# A nanobody against a bacterial C_GCAxxG_C_C family protein

The target was a bacterial C_GCAxxG_C_C family protein: MERREFLKSCSAGLALGAGALAANGVARAAEGKPELDADKLAKSAYEHFIPGGLTCCESVALAGCEALGVKSDLIPDITLGLAGGVGLQGQTCGSLTGAALVLSLGVAAQEKDYATKKKRTLQATARVYKQFEEQFGATNCRQLCGLDLTTPEGMQKLMGGVKKDVCSKFVDAAARTMTKELVGFQSAGAA

The starting nanobody, numbered sequentially along its chain: QVQLVESGGGSVQAGGSLRLSCAASGSISSIQVMAWFRQAPGKGREGVAVIGKKTYYADAVKGRFTISQDNAKNTLYLQMNSLKPEDTAMYYCAANTIEAVRFAAFKEEVYDYWGQGTQVTVSS

A model of the two together, with the target as the first chain:
């Protein structure tokens, strides 16, 4: 009762011009050209990941969302299930899935047409994925790190050094490649 | 449980050769990758050579060192030729149940099983 009644009383008088106002009121990346720098985003992701103690997916997602000006109480929590290659199963690296989430938000901030948004998001994500795969020779966490995170021993190795000395390189690389794509979105919009 | 025991270390003059051995025993059927690491005085432990489905060498030893296995004897070898004083180090055998990508395969943190090491000293 309280929340729905409050929202209805706030919106009732604005419906007539709302379509144009809503279109002009894009909250994300509406500032036009935020400064996107691959070194800065990679450093931010690293700081979330190593001194911050977060997962690879959380770290990349936070760095990207901060750079885009995206704020939500759901970030980074919506990324937790992607940790350890999806629930510790050693599949797709969380740095890549975090990049995929950020690219989705970056495209959505600039494109409202569903078909175009879907196409651009999937194409950008595929480029990040393929560059990562070319650079490292795999994309699944198990092969990237040589760990089985479903075991206590694998988790102990992760936290005992592999996170800092191995996974941090994957976070850095994904953050940089993601940023290159985000810069491309800004350039395309400006043209 | 995997046990690794190195042997074959010693002193040799620069330009000489040594062959290191690492005998593996225990639950070795699960091992997918083995490696040699080394630690010089005052330095961190660094990867030297890795053997699994693929074989890798550190740049500093490429062309001089050869890693190999004798599966019938469960023994890993490192043939070290054209030795230099900078090759002086404690050499360790290592093993893991999962073969990592090249970058990670040279990181000591990836490996579960370690030998006690064998000293190699190269005098000028």
């Amino acid at each position: 009762m309280e929340r729905r009644e409050f929202l209805k009383s706030c919106s009732a008088g604005l419906a007539l011009g709302a379509g144009a106002l809503a279109a002009n009121g894009v909250a994300r990346a509406a500032e036009g050209k935020p400064e996107l720098d691959a070194d800065k985003l990679a450093k931010s992701a690293y700081e979330h990941f190593i001194p911050g103690g977060l997962t690879c997916c959380e770290s990349v997602a936070l760095a990207g969302c901060e750079a885009l000006g995206v704020k939500s109480d759901l970030i980074p929590d919506i990324t937790l299930g992607l940790a350890g290659g999806v629930g510790l199963q050693g599949q797709t690296c969380g740095s890549l899935t975090g990049a995929a989430l950020v690219l989705s938000l970056g495209v959505a901030a600039q494109e409202k047409d569903y078909a175009t948004k879907k196409k651009r998001t999937l194409q950008a994500t595929a480029r990040v994925y393929k560059q990562f795969e070319e650079q490292f020779g795999a994309t699944n966490c198990r092969q990237l790190c040589g760990l089985d995170l479903t075991t206590p021993e694998g988790m102990q190795k992760l936290m005992g050094g592999v996170k800092k000395d191995v996974c941090s390189k994957f976070v850095d690389a994904a953050a940089r490649t993601m940023t290159k794509e985000l810069v491309g979105f800004q350039s395309a919009g400006a043209a | 449980q995997v046990q690794l025991v190195e042997s074959g270390g010693g002193s040799v003059q620069a330009g000489g050769s040594l062959r290191l051995s690492c005998a593996a025993s225990g639950s070795i059927s699960s091992i997918q990758v083995m490696a040699w690491f080394r630690q010089a005085p005052g330095k961190g432990r660094e990867g030297v050579a890795v053997i699994g489905k693929k074989t890798y060498y550190a740049d500093a030893v490429k062309g001089r060192f050869t890693i190999s296995q004798d599966n019938a004897k469960n023994t890993l070898y490192l043939q070290m030729n054209s030795l230099k004083p900078e090759d002086t180090a404690m050499y360790y055998c290592a093993a893991n149940t999962i073969e990592a990508v090249r970058f990670a395969a040279f990181k000591e943190e990836v490996y579960d099983y370690w030998g006690q090491g064998t000293q190699v000293t190269v005098s000028s």

Every structure and binding outcome here was computed rather than measured.

## Trial 1: K107N

We begin in the binder's CDR3 with K107N, which weakened predicted binding. Lys107 had rested against the target's Val166, and asparagine did too, so that contact did not explain the result. Losing a positive charge near the target's Asp165 may have mattered.

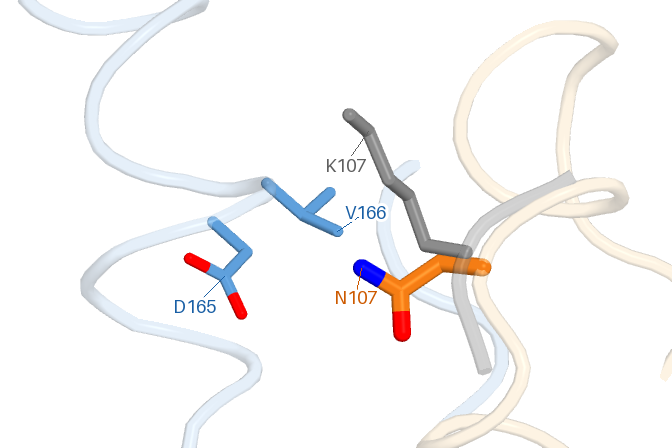
K107N beside Asp165 and Val166, with the old side chain gray, the new one orange and target residues blue. These views use one predicted model apiece and draw its polar contacts as dashes; the text counts only contacts that most of the models share.

## Trial 2: I98V + K107Y + E109S

The calculation disfavored I98V + K107Y + E109S. In the starting binder, Ile98 lay against the target's Arg142, Gly146, Leu147 and Asp148, Lys107 met Val166, and Glu109 touched Gly161 and Asp165. The variant could not be placed reliably, and no single mutation could be blamed.

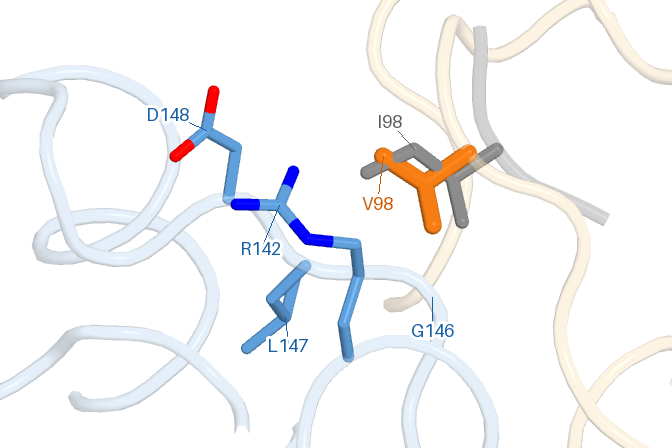
I98V with the target's Arg142, Gly146, Leu147 and Asp148.

## Trial 3: V110F

V110F was expected to hurt badly. The binder's Val110 had made a backbone hydrogen bond to the target's Lys157, whereas the variant had no dependable docked position. Phenylalanine has the same backbone groups, so perhaps its ring was too bulky for a stretch of loop lying so close to the target.

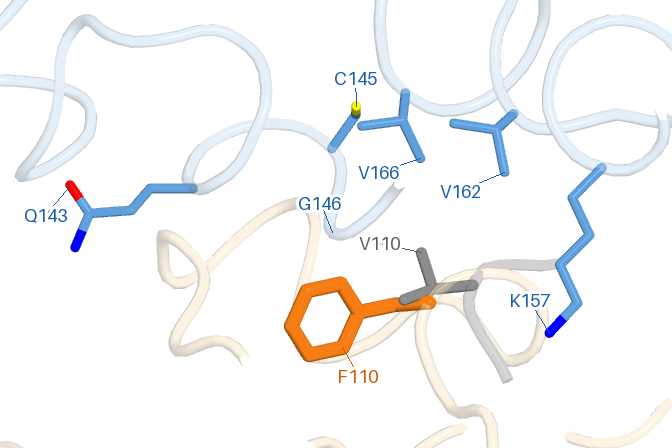
V110F among target residues including Gly146, Lys157 and Val162.

## Trial 4: I98A

With I98A, predicted binding was weaker. Isoleucine had reached across the target's Arg142, Gly146, Leu147 and Asp148, but alanine touched only Gly146. The binder's Ala100 picked up a contact with the target's Cys145, apparently too little to replace the surface that the longer side chain had covered.

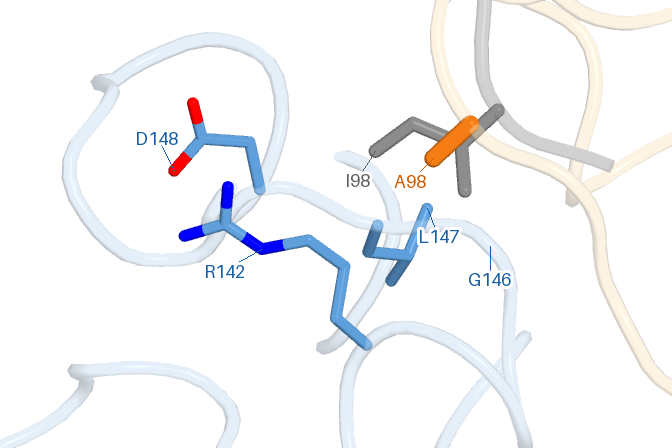
I98A with the target's Arg142, Gly146, Leu147 and Asp148.

## Trial 5: F103I

F103I strengthened predicted binding and gave a new best design so far. The binder's Phe103 had leaned on the target's Val166, Lys169 and Phe170. Isoleucine traded Phe170 for Phe136, suggesting that a branched aliphatic group fitted this largely nonpolar helical surface better than a flat ring.

Notice that its neighbors responded too. The binder's Ala104 gained the target's Cys145, while Glu109 left Gly161 and Val110 lost its hydrogen bond to Lys157.

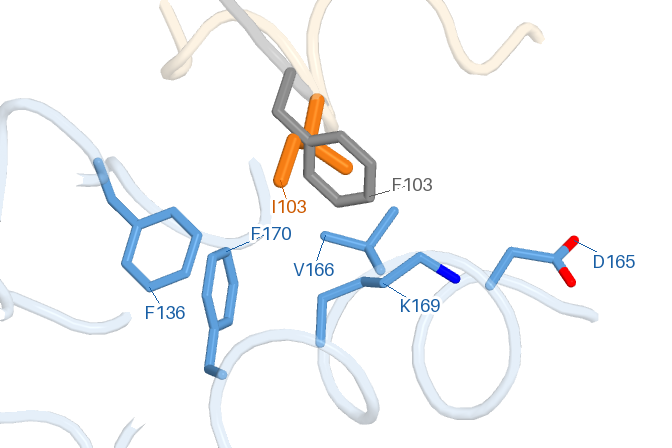
F103I among target residues including Phe136, Val166, Lys169 and Phe170.

## Trial 6: K107Y

Keeping Ile103, we come to K107Y, which the calculation strongly disfavored. In the best design so far, the binder's Lys107 formed a salt bridge with the target's Asp165. Tyrosine replaced it with a hydrogen bond and spread over Gly161, Val162, Asp165 and Val166, while the binder's Ala104 lost Val166. Broader contact was not enough, possibly because the loop had given up a positive charge facing an acidic residue.

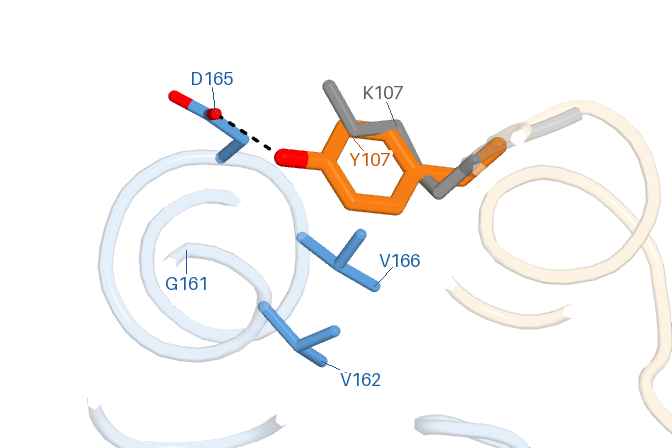
K107Y with the target's Gly161, Val162, Asp165 and Val166.

## Trial 7: I98Y + A104Q

Predicted binding was far weaker with I98Y + A104Q. The binder's Ile98 had covered the target's patch from Arg142 to Asp148, and Ala104 had sat against Cys145 and Val166. Both replacements were larger and more polar, so crowding was plausible, but without a trustworthy model of the complex neither could be singled out.

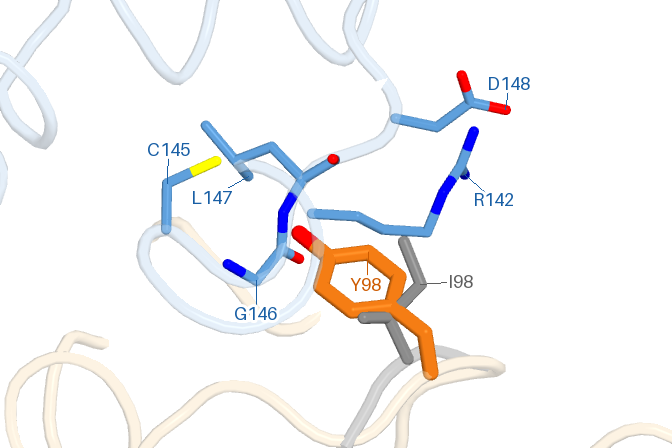
I98Y, with the variant laid onto the earlier design's pose, near the target's Arg142, Gly146, Leu147 and Asp148.

## Trial 8: I103F + K107F

I103F + K107F was also expected to hurt severely, and its docking was uncertain. The pair removed the binder's isoleucine that had reached the target's Phe136, along with the lysine that had paired with Asp165. Changing either position alone had already pointed in this direction, though their shares here were unknown.

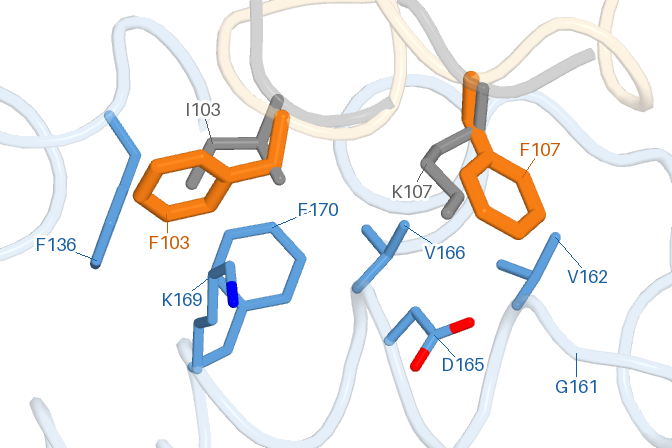
I103F + K107F near target residues including Phe136, Asp165 and Val166.

## Trial 9: Y111F

Removing a hydroxyl with Y111F weakened predicted binding. Either ring only grazed the target's Lys157, so the local contacts offered no explanation. Farther along the loop, the binder's Ile103 shifted from the target's Phe136 to Phe170, a hint that the effect was indirect.

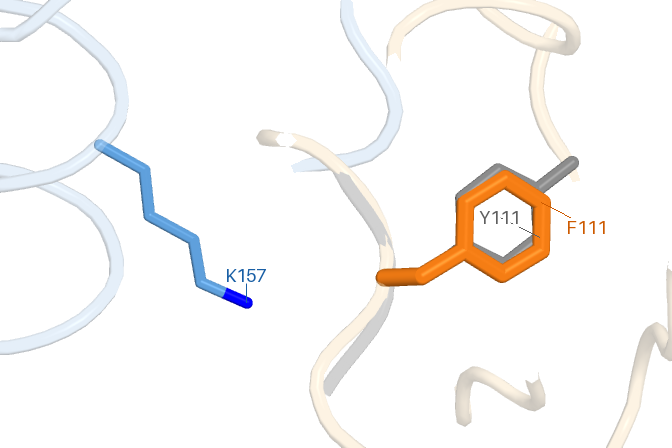
Y111F beside the target's Lys157.

## Trial 10: I103Y

The calculation came down heavily against I103Y. Tyrosine kept the target's Val166 and Lys169 and added a hydrogen bond to the backbone of Asp165, but it lost Phe136. The binder's Lys107 also stopped resting against Asp165. Recall that phenylalanine at 103 had missed Phe136 as well: reaching that residue seemed more valuable than the added hydrogen bond.

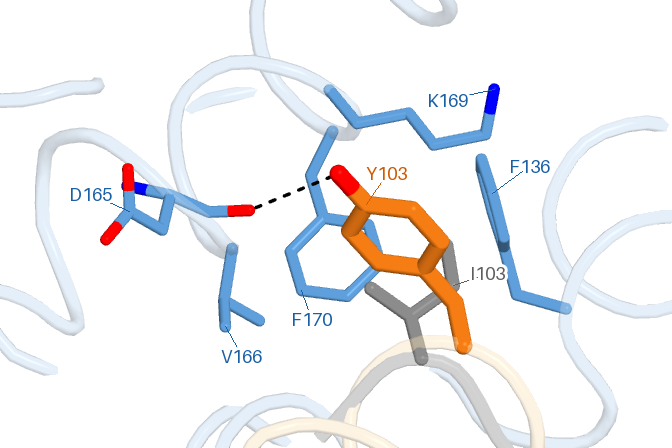
I103Y among target residues including Phe136, Asp165, Val166 and Lys169.

## Trial 11: E99D + K107Y + E109K

E99D + K107Y + E109K was favored by the calculation and became the best design so far. The binder's Asp99, like the glutamate before it, only brushed the target's Gln143. Tyr107 gave up the salt bridge but lay across Gly161, Val162, Asp165 and Val166, hydrogen-bonding to Asp165 and the Gly161 backbone.

The binder's Glu109 had placed a negative charge near Asp165. Lys109 removed that repulsion and bonded to the target's Gly160 backbone. Glu109's backbone bond to Lys157 went, and Val110 regained its own.

So why did tyrosine fare differently from trial 6? Perhaps Lys109 restored the positive charge that the loop had lost, although this trial could not separate the mutations.

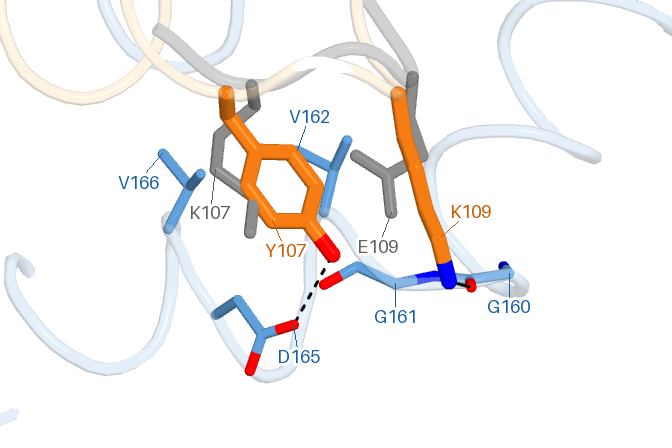
K107Y + E109K with the target's Gly160, Gly161, Val162, Asp165 and Val166.

## Trial 12: R102Y + A104P + K109L

On that new background, R102Y + A104P + K109L made predicted binding much weaker, with no reliable placement on the target. The binder's Arg102 had lacked a consistent partner, Ala104 had touched the target's Cys145, and Lys109 had bonded to Gly160. Proline could have distorted the loop, and leucine could not supply lysine's charge or side-chain hydrogen bond, but the cause remained unresolved.

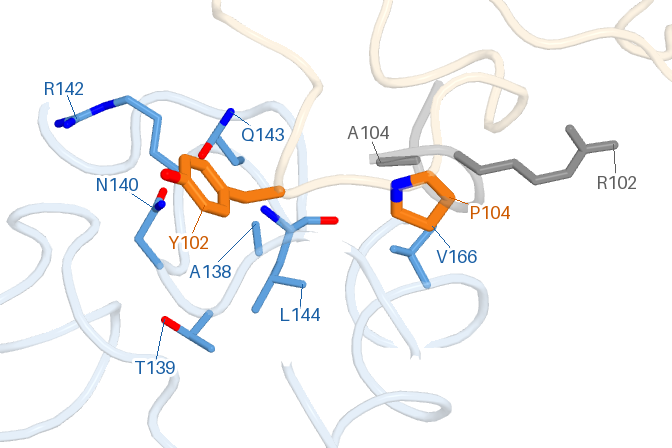
A104P and R102Y, with the variant laid onto the earlier design's pose, near target residues including Gln143, Leu144 and Val166.

## Trial 13: N96G + I98V + D99N

N96G + I98V + D99N left predicted binding about the same and was not kept. In the binder, Gly96 lost asparagine's hydrogen bond to the target's Gly146 backbone. Val98 held Arg142, Gly146 and Leu147 but fell short of Asp148, while Asn99 skimmed Arg142 and Gln143. The lost contacts seemed dispensable, unless the mutations offset one another.

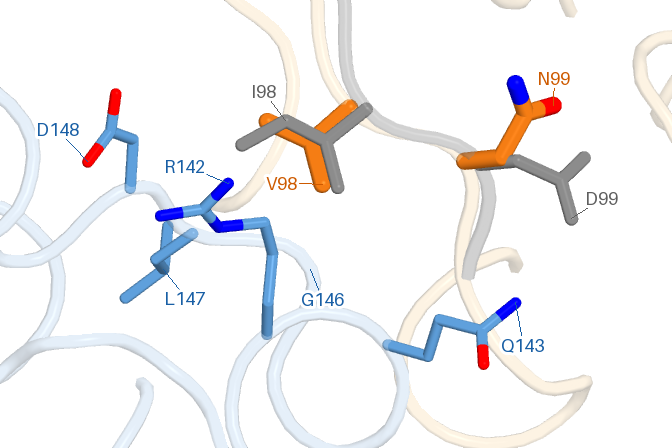
I98V and D99N with the target's Arg142, Gln143, Gly146, Leu147 and Asp148.

## Trial 14: T55I + N96L

T55I + N96L was expected to help, and both were carried forward. Binder position 55, in CDR2, had no lasting target contact before or after. Leu96 gave up the hydrogen bond to the target's Gly146 and made only a glancing contact there.

Now look at the rest of the loop. The binder's Asp99 gained a backbone hydrogen bond to the target's Gln143, Val110 moved from Gly146 onto Leu147 and Val162, and Ile103 lost Val166. The benefit may have come from this resettling, with neither mutation tested alone.

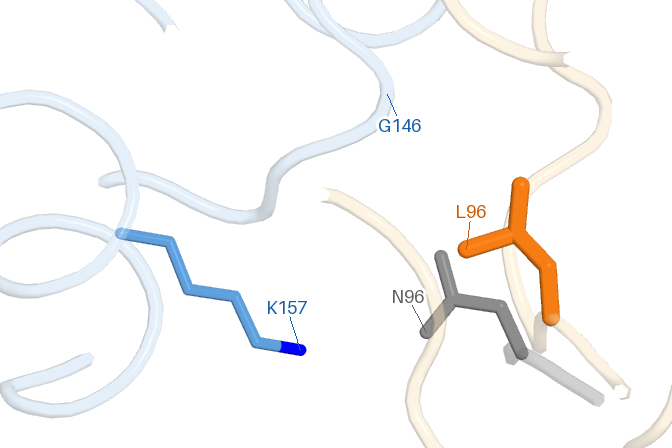
N96L with the target's Gly146 and Lys157.

## Trial 15: K109E

Returning to glutamate with K109E weakened predicted binding. The binder's Lys109 had donated a hydrogen bond to the target's Gly160 backbone, whereas Glu109 made only faint contact with Gly160 and Lys157. Ile103 gained the target's Val166 and Phe170 without making up the difference. Here position 109 was changed alone, supporting the idea that a positive hydrogen-bond donor suited it better than an acid.

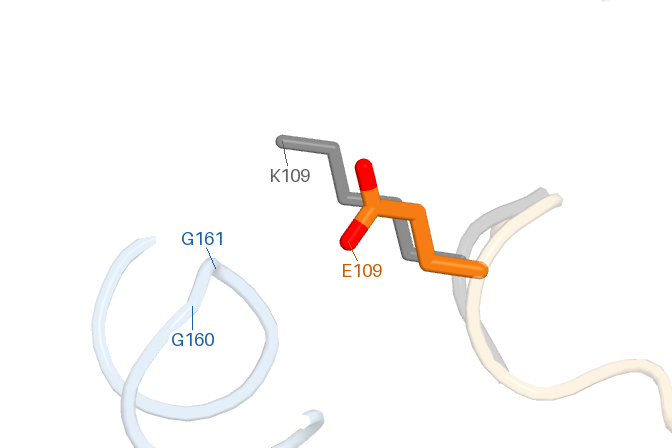
K109E beside the target's Gly160 and Gly161.

## Trial 16: Q32E

The calculation was essentially indifferent to Q32E, which was set aside. Neither residue at this CDR1 position of the binder engaged the target consistently, so the new charge presumably had little to act on.

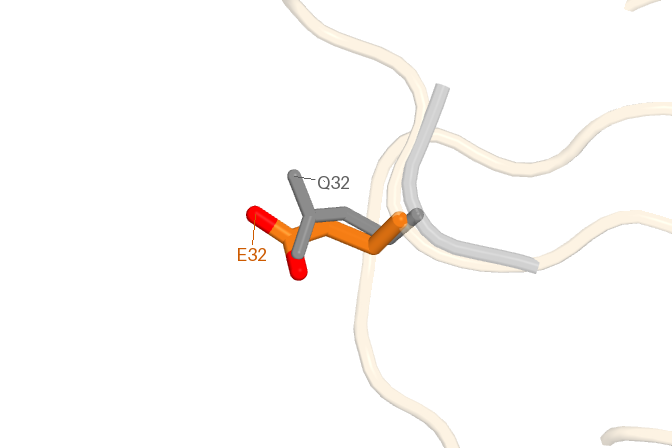
Q32E, with no target residue close enough to be drawn.

## Trial 17: E108S + Y111W

With E108S + Y111W, predicted binding was roughly unchanged, and the pair was not adopted. Binder position 108 stayed free of regular target contact. Trp111 kept the bond that Tyr111 now made to the target's Lys157, understandably, since it used the backbone. Elsewhere, the binder's Ile103 regained Val166 and Val110 exchanged Leu147 for Gly146.

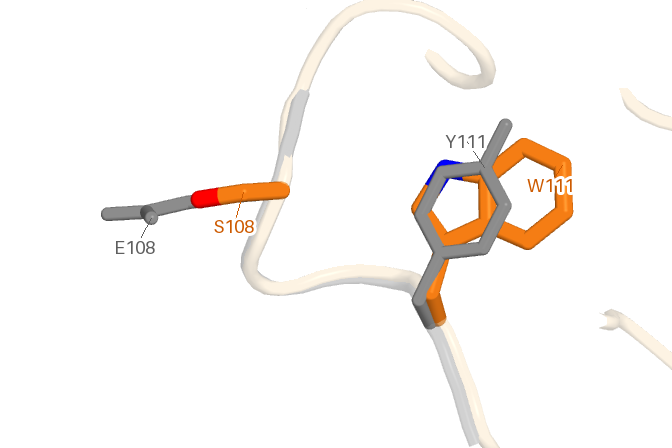
Y111W and E108S, with no target residue close enough to be drawn.

## What this target wants from a binder

The best design overall came from trial 14 and carried T55I + N96L + E99D + F103I + K107Y + E109K. Its predicted binding was far stronger than the start's, and its interface was modelled with confidence.

Its sequence: QVQLVESGGGSVQAGGSLRLSCAASGSISSIQVMAWFRQAPGKGREGVAVIGKKIYYADAVKGRFTISQDNAKNTLYLQMNSLKPEDTAMYYCAALTIDAVRIAAFYEKVYDYWGQGTQVTVSS

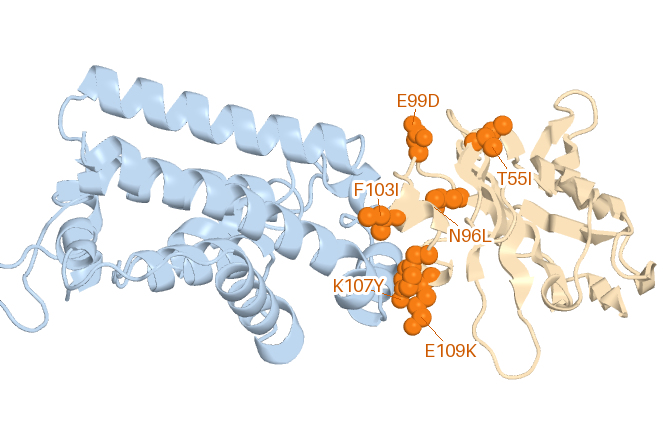
The whole final complex, with the target pale blue, the binder pale orange and side chains that differ from the start as orange spheres.

So what should we take away? CDR3 carried the interface, and the predictions favored branched aliphatic side chains at its nonpolar contacts. The binder's Ile98 covered the target's Arg142 and Gly146 to Asp148, Ile103 reached Phe136 and Lys169, and Val110 met Leu147 and Val162. Val101, never varied, lay against Phe136, Ala138, Gln143 and Leu144, while the small Ala104 touched Cys145.

Around the target's Gly160 to Val166, the predictions favored a loop that kept a lysine: first at binder position 107, later at 109, bonded to Gly160, with Tyr107 bonded to Gly161 and Asp165. The binder's backbone also held the target's Gln143 through positions 99 and 101, and Lys157 through 110 and 111. Asp112, also never varied, added a salt bridge to Lys157.

The predictions argued against alanine at binder position 98, aromatic rings at 103, phenylalanine at 110 or 111, glutamate at 109, and replacing Lys107 without a positive charge nearby. They favored a loop whose shape and charge suited the target as a whole over one that simply made more contacts.